Side-chain substitutions in a minibinder against NusA

The target was archaeal NusA, a transcription elongation factor, or possibly a single domain of it. Its binding site spanned helices, strands and a glycine-rich loop, with many lysines surrounding a few hydrophobic side chains.

Target sequence: MKSPICDICLKSGILCPGCQEKVIKGEISELEVEISLKLYNLLQKYKMPQELTFHKAIETDDTVVLVVGENQIGTIVGKGGKVVKSLQKDLEKKIRVIENTDDIKKIAQDLIHPARIAGINILYLPGGGTKKKLRIPVEDEKKLPIDTSIVEDIILRMAGESVDVVIE

Starting binder, 64 residues in three helices: SRPRTAEEEEDLEILAEMSPDNRRWLKRYLIAYYRRYYGDSPNMARDLMLDVFDELEAADEAAQ

A model of the two together, with the target as the first chain:
């Protein structure tokens, strides 16, 4: 398993001076330390694949978005949700899992599933730039697990791109 | 009713510690995930998981 804290910290459960310094500097959050340690133990407890990469946690009001390696959402949400159940219980937060990617459509789809992205429009701005509008069908509004403003913020953090996420 | 499996007992212990709102939110996420990866075909692991959620929902309603 790879995480924001080093292998020695994962195995011992005790932060080394280097990882402690990163926490003090704000390069790693205390939540990311807690999740790293819990994930390490849960993967072993449930005999899940050990190749998981946990990149970071994005904390919103009542939801924590876990950013994992490509094709690794299933390590956390799969097998009847054993890992995600334990994390939600311990963190007392709602959890969604996304991949570490700058693919805006994939980021949005993984955040809002089972709601859908119906399409993406490209808007041409005065002054020569573009902006994307991600459309969610109006019939999917009641399925949305996360506010569209939070989806926009996560896309900005992950892909560095400001987009409009709209229900229409 | 049939005896619970060890897995069902562990799920009950974990899920009982959650608020009803967080349990409902997680149930919907797991249903959506199972449908995405396994489709709508019969799946015993999904059904056992849902039985645990449904038992806790019934207990919540009875306590009101």
């Amino acid at each position: 398993m790879k995480s924001p804290i080093c292998d020695i910290c994962l195995k011992s459960g005790i932060l080394c001076p280097g990882c402690q310094e990163k926490v003090i500097k704000g390069e790693i959050s205390e939540l990311e330390v807690e999740i790293s340690l819990k994930l390490y133990n849960l993967l072993q407890k449930y005999k899940m694949p050990q190749e998981l990469t946990f990149h970071k946690a994005i904390e919103t009001d009542d939801t924590v978005v876990l950013v994992v390696g490509e094709n690794q959402i299933g390590t956390i949400v799969g097998k009847g949700g054993k890992v995600v159940k334990s994390l939600q219980k311990d963190l007392e937060k709602k959890i969604r899992v996304i991949e570490n990617t700058d693919d805006i459509k994939k980021i949005a789809q993984d955040l809002i599933h089972p709601a859908r992205i119906a399409g993406i429009n490209i808007l041409y701005l005065p002054g020569g730039g573009t902006k994307k509008k991600l459309r969610i069908p109006v019939e999917d509004e009641k399925k949305l697990p996360i506010d569209t403003s939070i989806v926009e913020d996560i896309i900005l953090r992950m892909a560095g791109e400001s987009v409009d996420v709209v229900i229409e | 009713s049939r005896p619970r499996t060890a897995e069902e007992e562990e799920d009950l212990e974990i899920l009982a510690e959650m608020s009803p709102d967080n349990r409902r939110w997680l149930k919907r996420y797991l249903i959506a995930y199972y449908r995405r990866y396994y489709g709508d075909s019969p799946n015993m692991a999904r059904d056992l998981m849902l039985d645990v959620f449904d038992e806790l929902e019934a207990a919540d309603e009875a306590a009101q």

All structures and binding effects described here were computed, not measured. Each step made one substitution in the binder and was compared with the best design so far.

The bottom line on Asp21Glu was that predicted binding was unaffected. Asp21, in the binder's second helix, formed a salt bridge with target Lys94. The longer glutamate kept that bridge and added packing against the lysine, but also approached target Asp62, so repulsion may have cancelled any gain. Aspartate stayed.

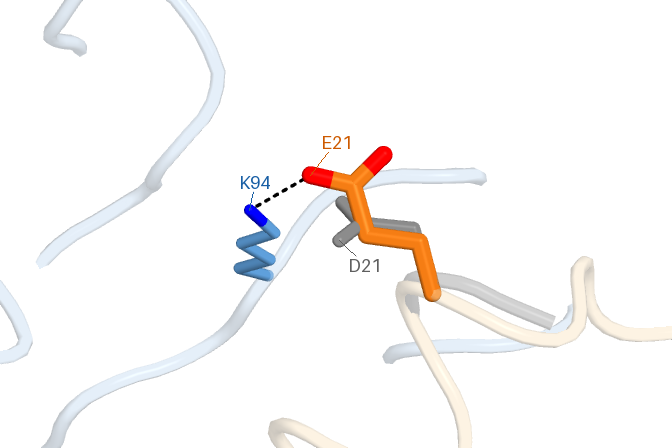
Asp21Glu beside target Lys94, with the old side chain gray, the new one orange and the target blue. Here and below, any dashes link polar atoms that lie close in one sampled model; the text goes by what most predictions agree on, which may be fewer bonds.

For Asn22Tyr, predicted binding was lower. The neighboring binder residue Asn22 also rested against target Lys94. Tyrosine kept that contact, reached target Glu92 and made a backbone hydrogen bond to target Gln88. These added contacts did not explain the decline, and the substitution was dropped.

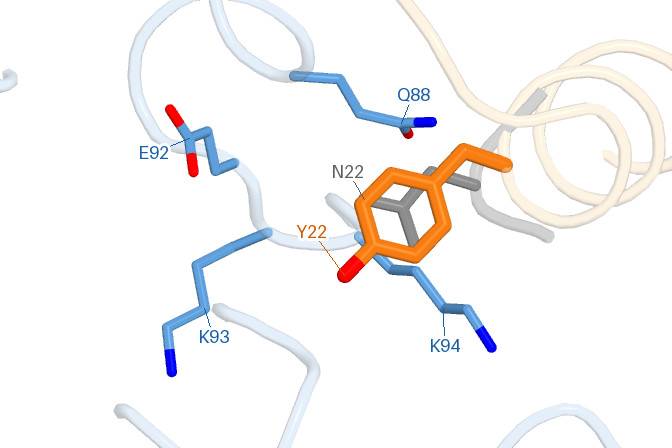
Asn22Tyr with target Gln88, Glu92, Lys93 and Lys94.

According to the structural model, Leu26Tyr greatly decreased binding. Leu26, in the binder's second helix, lay against Val84, Lys85 and Gln88 of a target helix. The variant could not be placed reliably on the target, perhaps because a space suited to leucine could not hold a large, rigid ring.

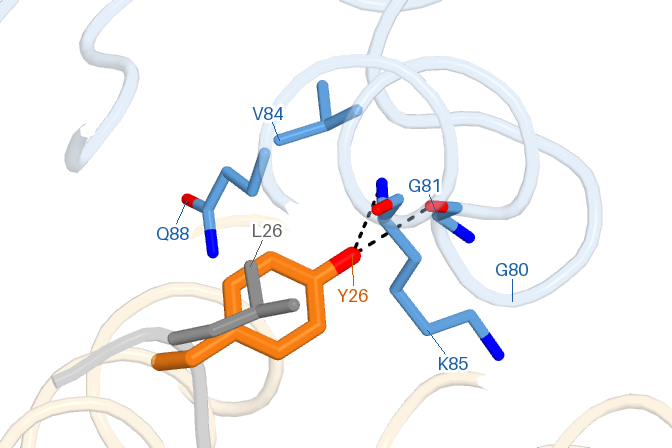
Leu26Tyr with target Gly80, Gly81, Val84, Lys85 and Gln88.

With Leu48Ser in place, the binder roughly matched the best design so far in predicted binding. Neither side chain at this third-helix position touched the target consistently, which probably explained why so large a chemical change mattered so little. Leucine was retained.

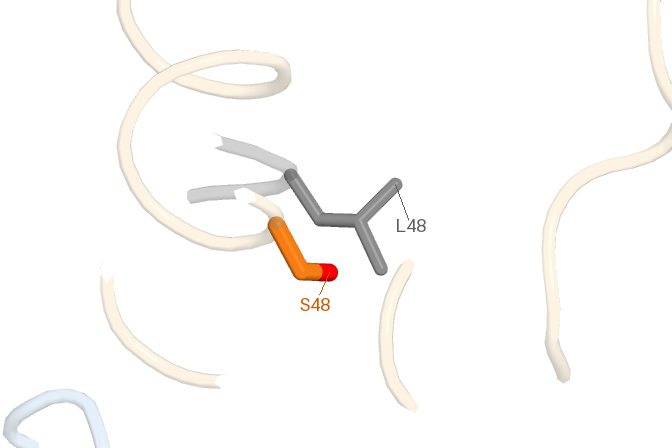
Leu48Ser, with no target residue near enough to draw.

With Asn22Pro in place, modelled binding was far weaker than for the best design so far. Asparagine had touched target Lys94, whereas the proline variant had no dependable binding arrangement. Proline lacks the backbone amide hydrogen used in helical hydrogen bonds, so it may have distorted the second helix.

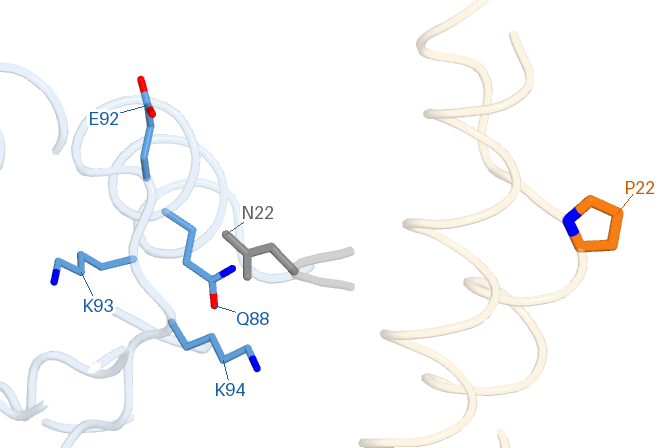
Asn22Pro overlaid on the earlier pose, with target Gln88, Glu92, Lys93 and Lys94.

What Tyr29Arg did to predicted binding was reduce it sharply. From the second helix, binder Tyr29 lay against target Val77 and Arg96 and hydrogen-bonded to the backbone of target Val97. The variant's placement was uncertain. Losing the ring while bringing a positive charge near target Arg96 was a plausible cause.

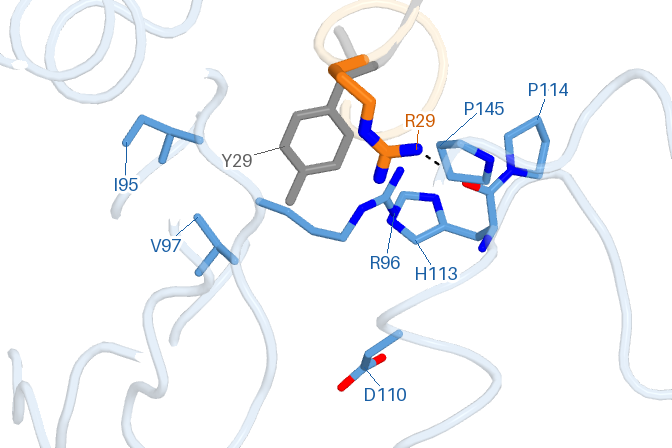
Tyr29Arg with target Ile95, Arg96, Val97, Asp110 and His113 among the surrounding residues.

The bottom line on Asn22Leu was essentially unchanged predicted binding. Leucine extended the packing from target Lys94 to Gln88 and Glu92, but binder Asp21 lost its salt bridge to that lysine. The gain and loss may have balanced, and asparagine stayed.

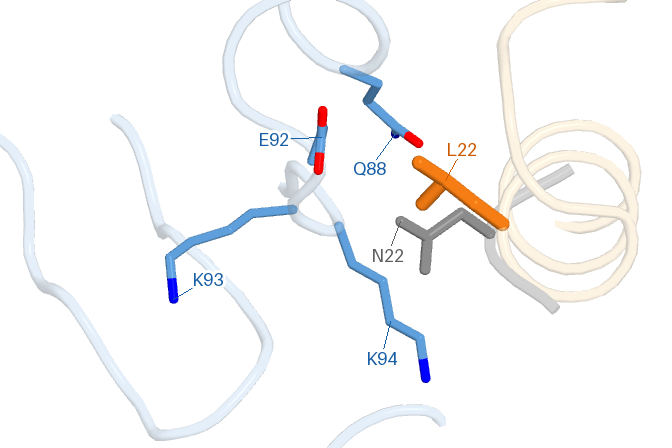
Asn22Leu with target Gln88, Glu92, Lys93 and Lys94.

For Glu17Gln, computed binding held steady. Glu17, in the binder's first helix, leaned on target Lys89, and the similarly shaped but neutral glutamine did likewise. The charge apparently contributed little in this design, and glutamate was left in place.

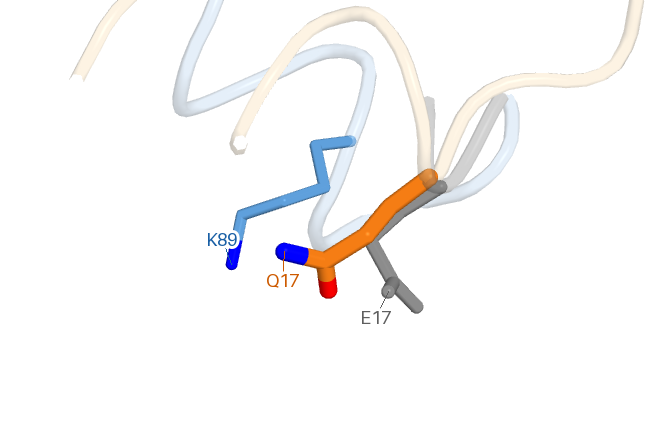
Glu17Gln with target Lys89.

According to the model, Asp11Arg decreased binding substantially. Binder Asp11, in the first helix, sat against target Lys85 and formed a salt bridge with it. No trustworthy complex emerged with arginine, which probably replaced attraction with repulsion near target Lys82 and Lys85.

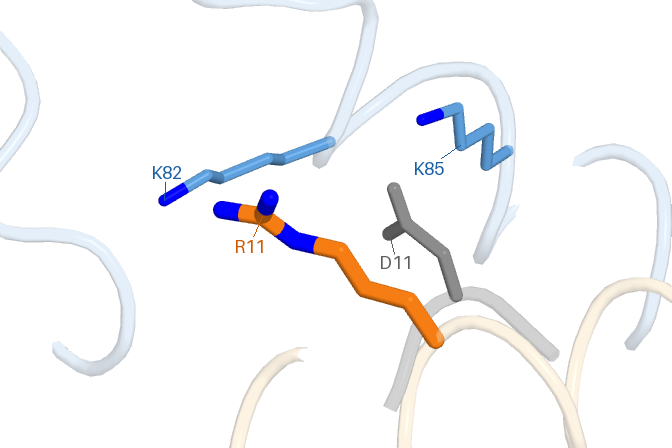
Asp11Arg overlaid on the earlier pose, with target Lys82 and Lys85.

With Glu10Pro in place, the binder was predicted to fall far short of the best design so far. Binder Glu10 had formed a salt bridge with target Lys45, and both touched and hydrogen-bonded to target Tyr46. The variant had no reliable placement. Proline could supply neither polar interaction and may also have disrupted the first helix.

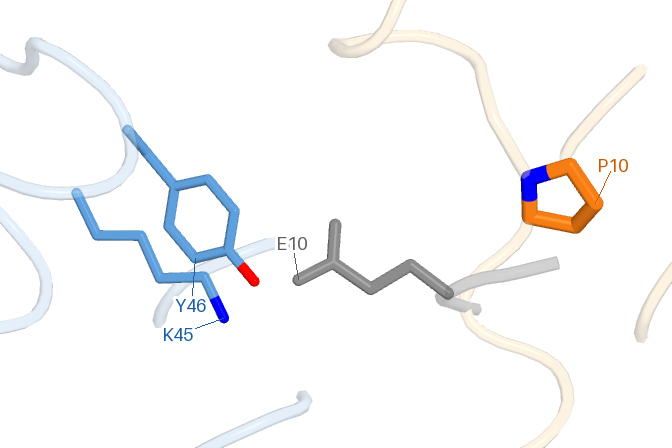
Glu10Pro overlaid on the earlier pose, with target Lys45 and Tyr46.

With Leu26Glu in place, expected binding was much weaker than for the best design so far. Leucine's packing against target Val84, Lys85 and Gln88 gave way to an uncertain complex. An acid might seem attractive among lysines, but burying a charge is costly. Together with the tyrosine result, this suggested a need for a moderately sized nonpolar side chain.

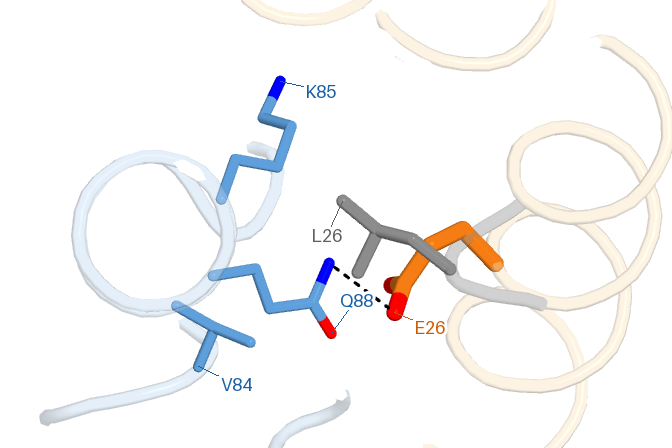
Leu26Glu with target Val84, Lys85 and Gln88.

What Asp11His did to modelled binding was reduce it greatly. Histidine, usually neutral, could not replace aspartate's salt bridge to target Lys85, and the binder's position was again unresolved. Alongside the arginine result, this suggested that removing the negative charge was damaging even without reversing it.

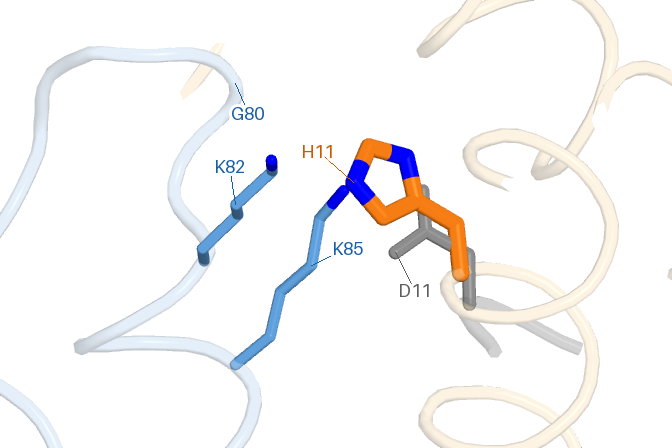
Asp11His with target Gly80, Lys82 and Lys85.

The bottom line on Met18Val was poorer predicted binding. From the loop between the binder's first two helices, Met18 stretched across target Lys85, Gln88 and Lys89. The shorter, branched valine touched only Lys89, so lost reach was the likely cause.

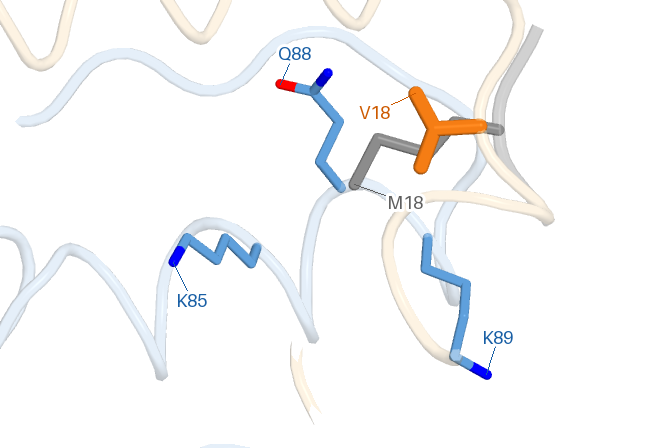
Met18Val with target Lys85, Gln88 and Lys89.

For Tyr34Leu, predicted binding was far lower. Tyr34, in the binder's second helix, covered target Gly80 and hydrogen-bonded to its backbone. Glycine leaves the backbone accessible to a flat ring and a hydroxyl group. Leucine offered neither, which may explain why no convincing complex was found.

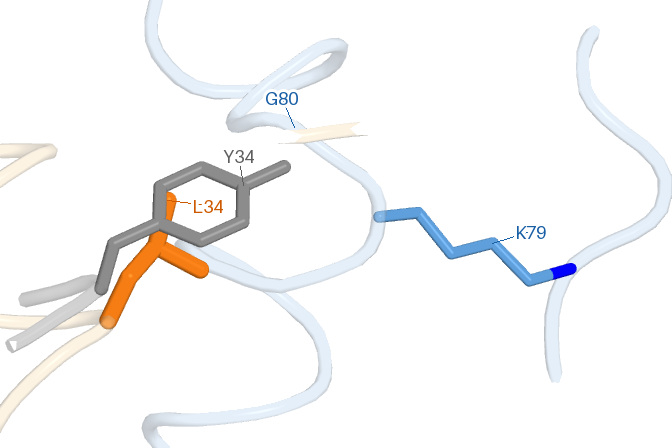
Tyr34Leu with target Lys79 and Gly80.

According to the structural model, Trp25Tyr increased binding. In the second helix, binder Trp25 had rested on target Lys94, Ile95, Arg96 and Pro145. Tyrosine packed only against Lys94 and Ile95, but added hydrogen bonds to the Ile95 backbone and to Arg96. Polar bonds to this target strand apparently outweighed the broader packing. This variant replaced the starting sequence as the best design so far.

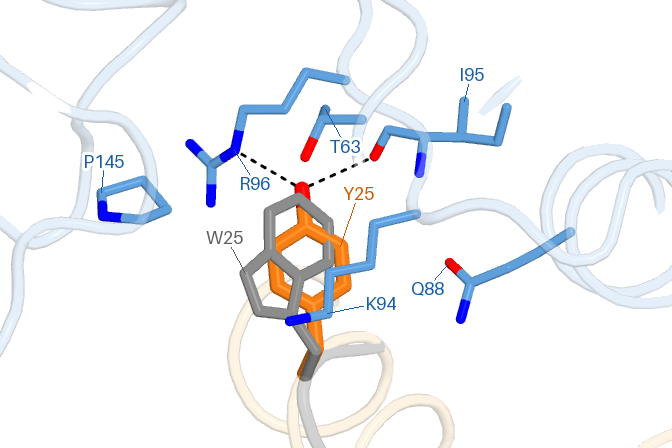
Trp25Tyr with target Thr63, Gln88, Lys94, Ile95, Arg96 and Pro145.

With Leu30Ile in place alongside Tyr25, the binder was predicted to outperform the best design so far by a wide margin. Leucine at this second-helix position had touched target Gly81, while isoleucine also reached Gly80. Elsewhere, binder Asp11 gained packing against target Lys82, binder Tyr34 hydrogen-bonded to the backbone of target Lys79, and binder Ala45 met that same lysine. Binder Glu10 lost its packing against target Tyr46. Moving the side chain's branch nearer the backbone may have seated the binder more snugly against the glycine-rich loop. The substitution was kept.

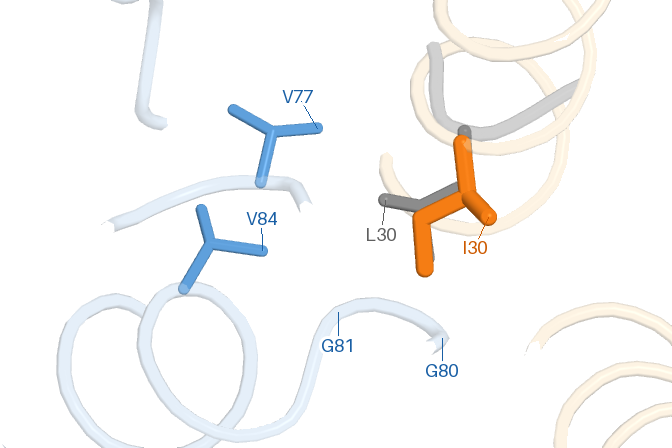
Leu30Ile with target Val77, Gly80, Gly81 and Val84.

The best design overall was Trp25Tyr/Leu30Ile, with a confidently modelled interface and far better predicted binding than the start.

Final sequence: SRPRTAEEEEDLEILAEMSPDNRRYLKRYIIAYYRRYYGDSPNMARDLMLDVFDELEAADEAAQ

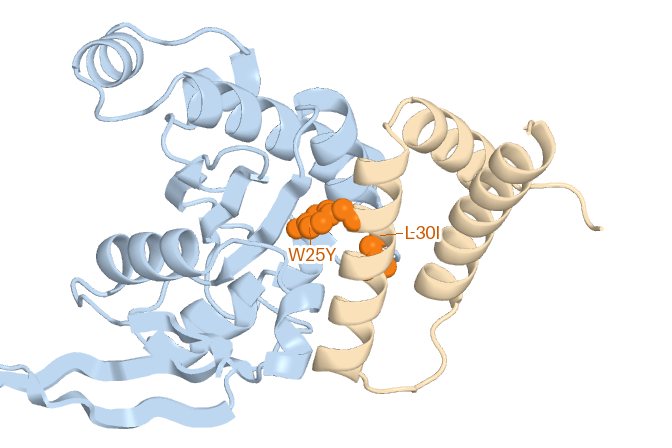
The final complex, with the target pale blue, the binder pale orange and the Trp25Tyr/Leu30Ile side chains as orange spheres.

The predictions favored an interface centered on the binder's second helix: tyrosines at 25, 29 and 34 to hydrogen-bond with the target backbone, leucine at 26 against the target helix, and isoleucine at 30 against the glycine-rich loop. Around that core, they favored acidic side chains at binder positions 10 and 11 to pair with target lysines, and methionine's reach at 18. Binder positions 17, 21 and 48 tolerated the replacements tried, while 22 accepted leucine but not tyrosine. The predictions argued against proline at 10 or 22, arginine or histidine at 11, a shorter side chain at 18, extra bulk or charge at 26, and giving up the tyrosine at 29 or 34.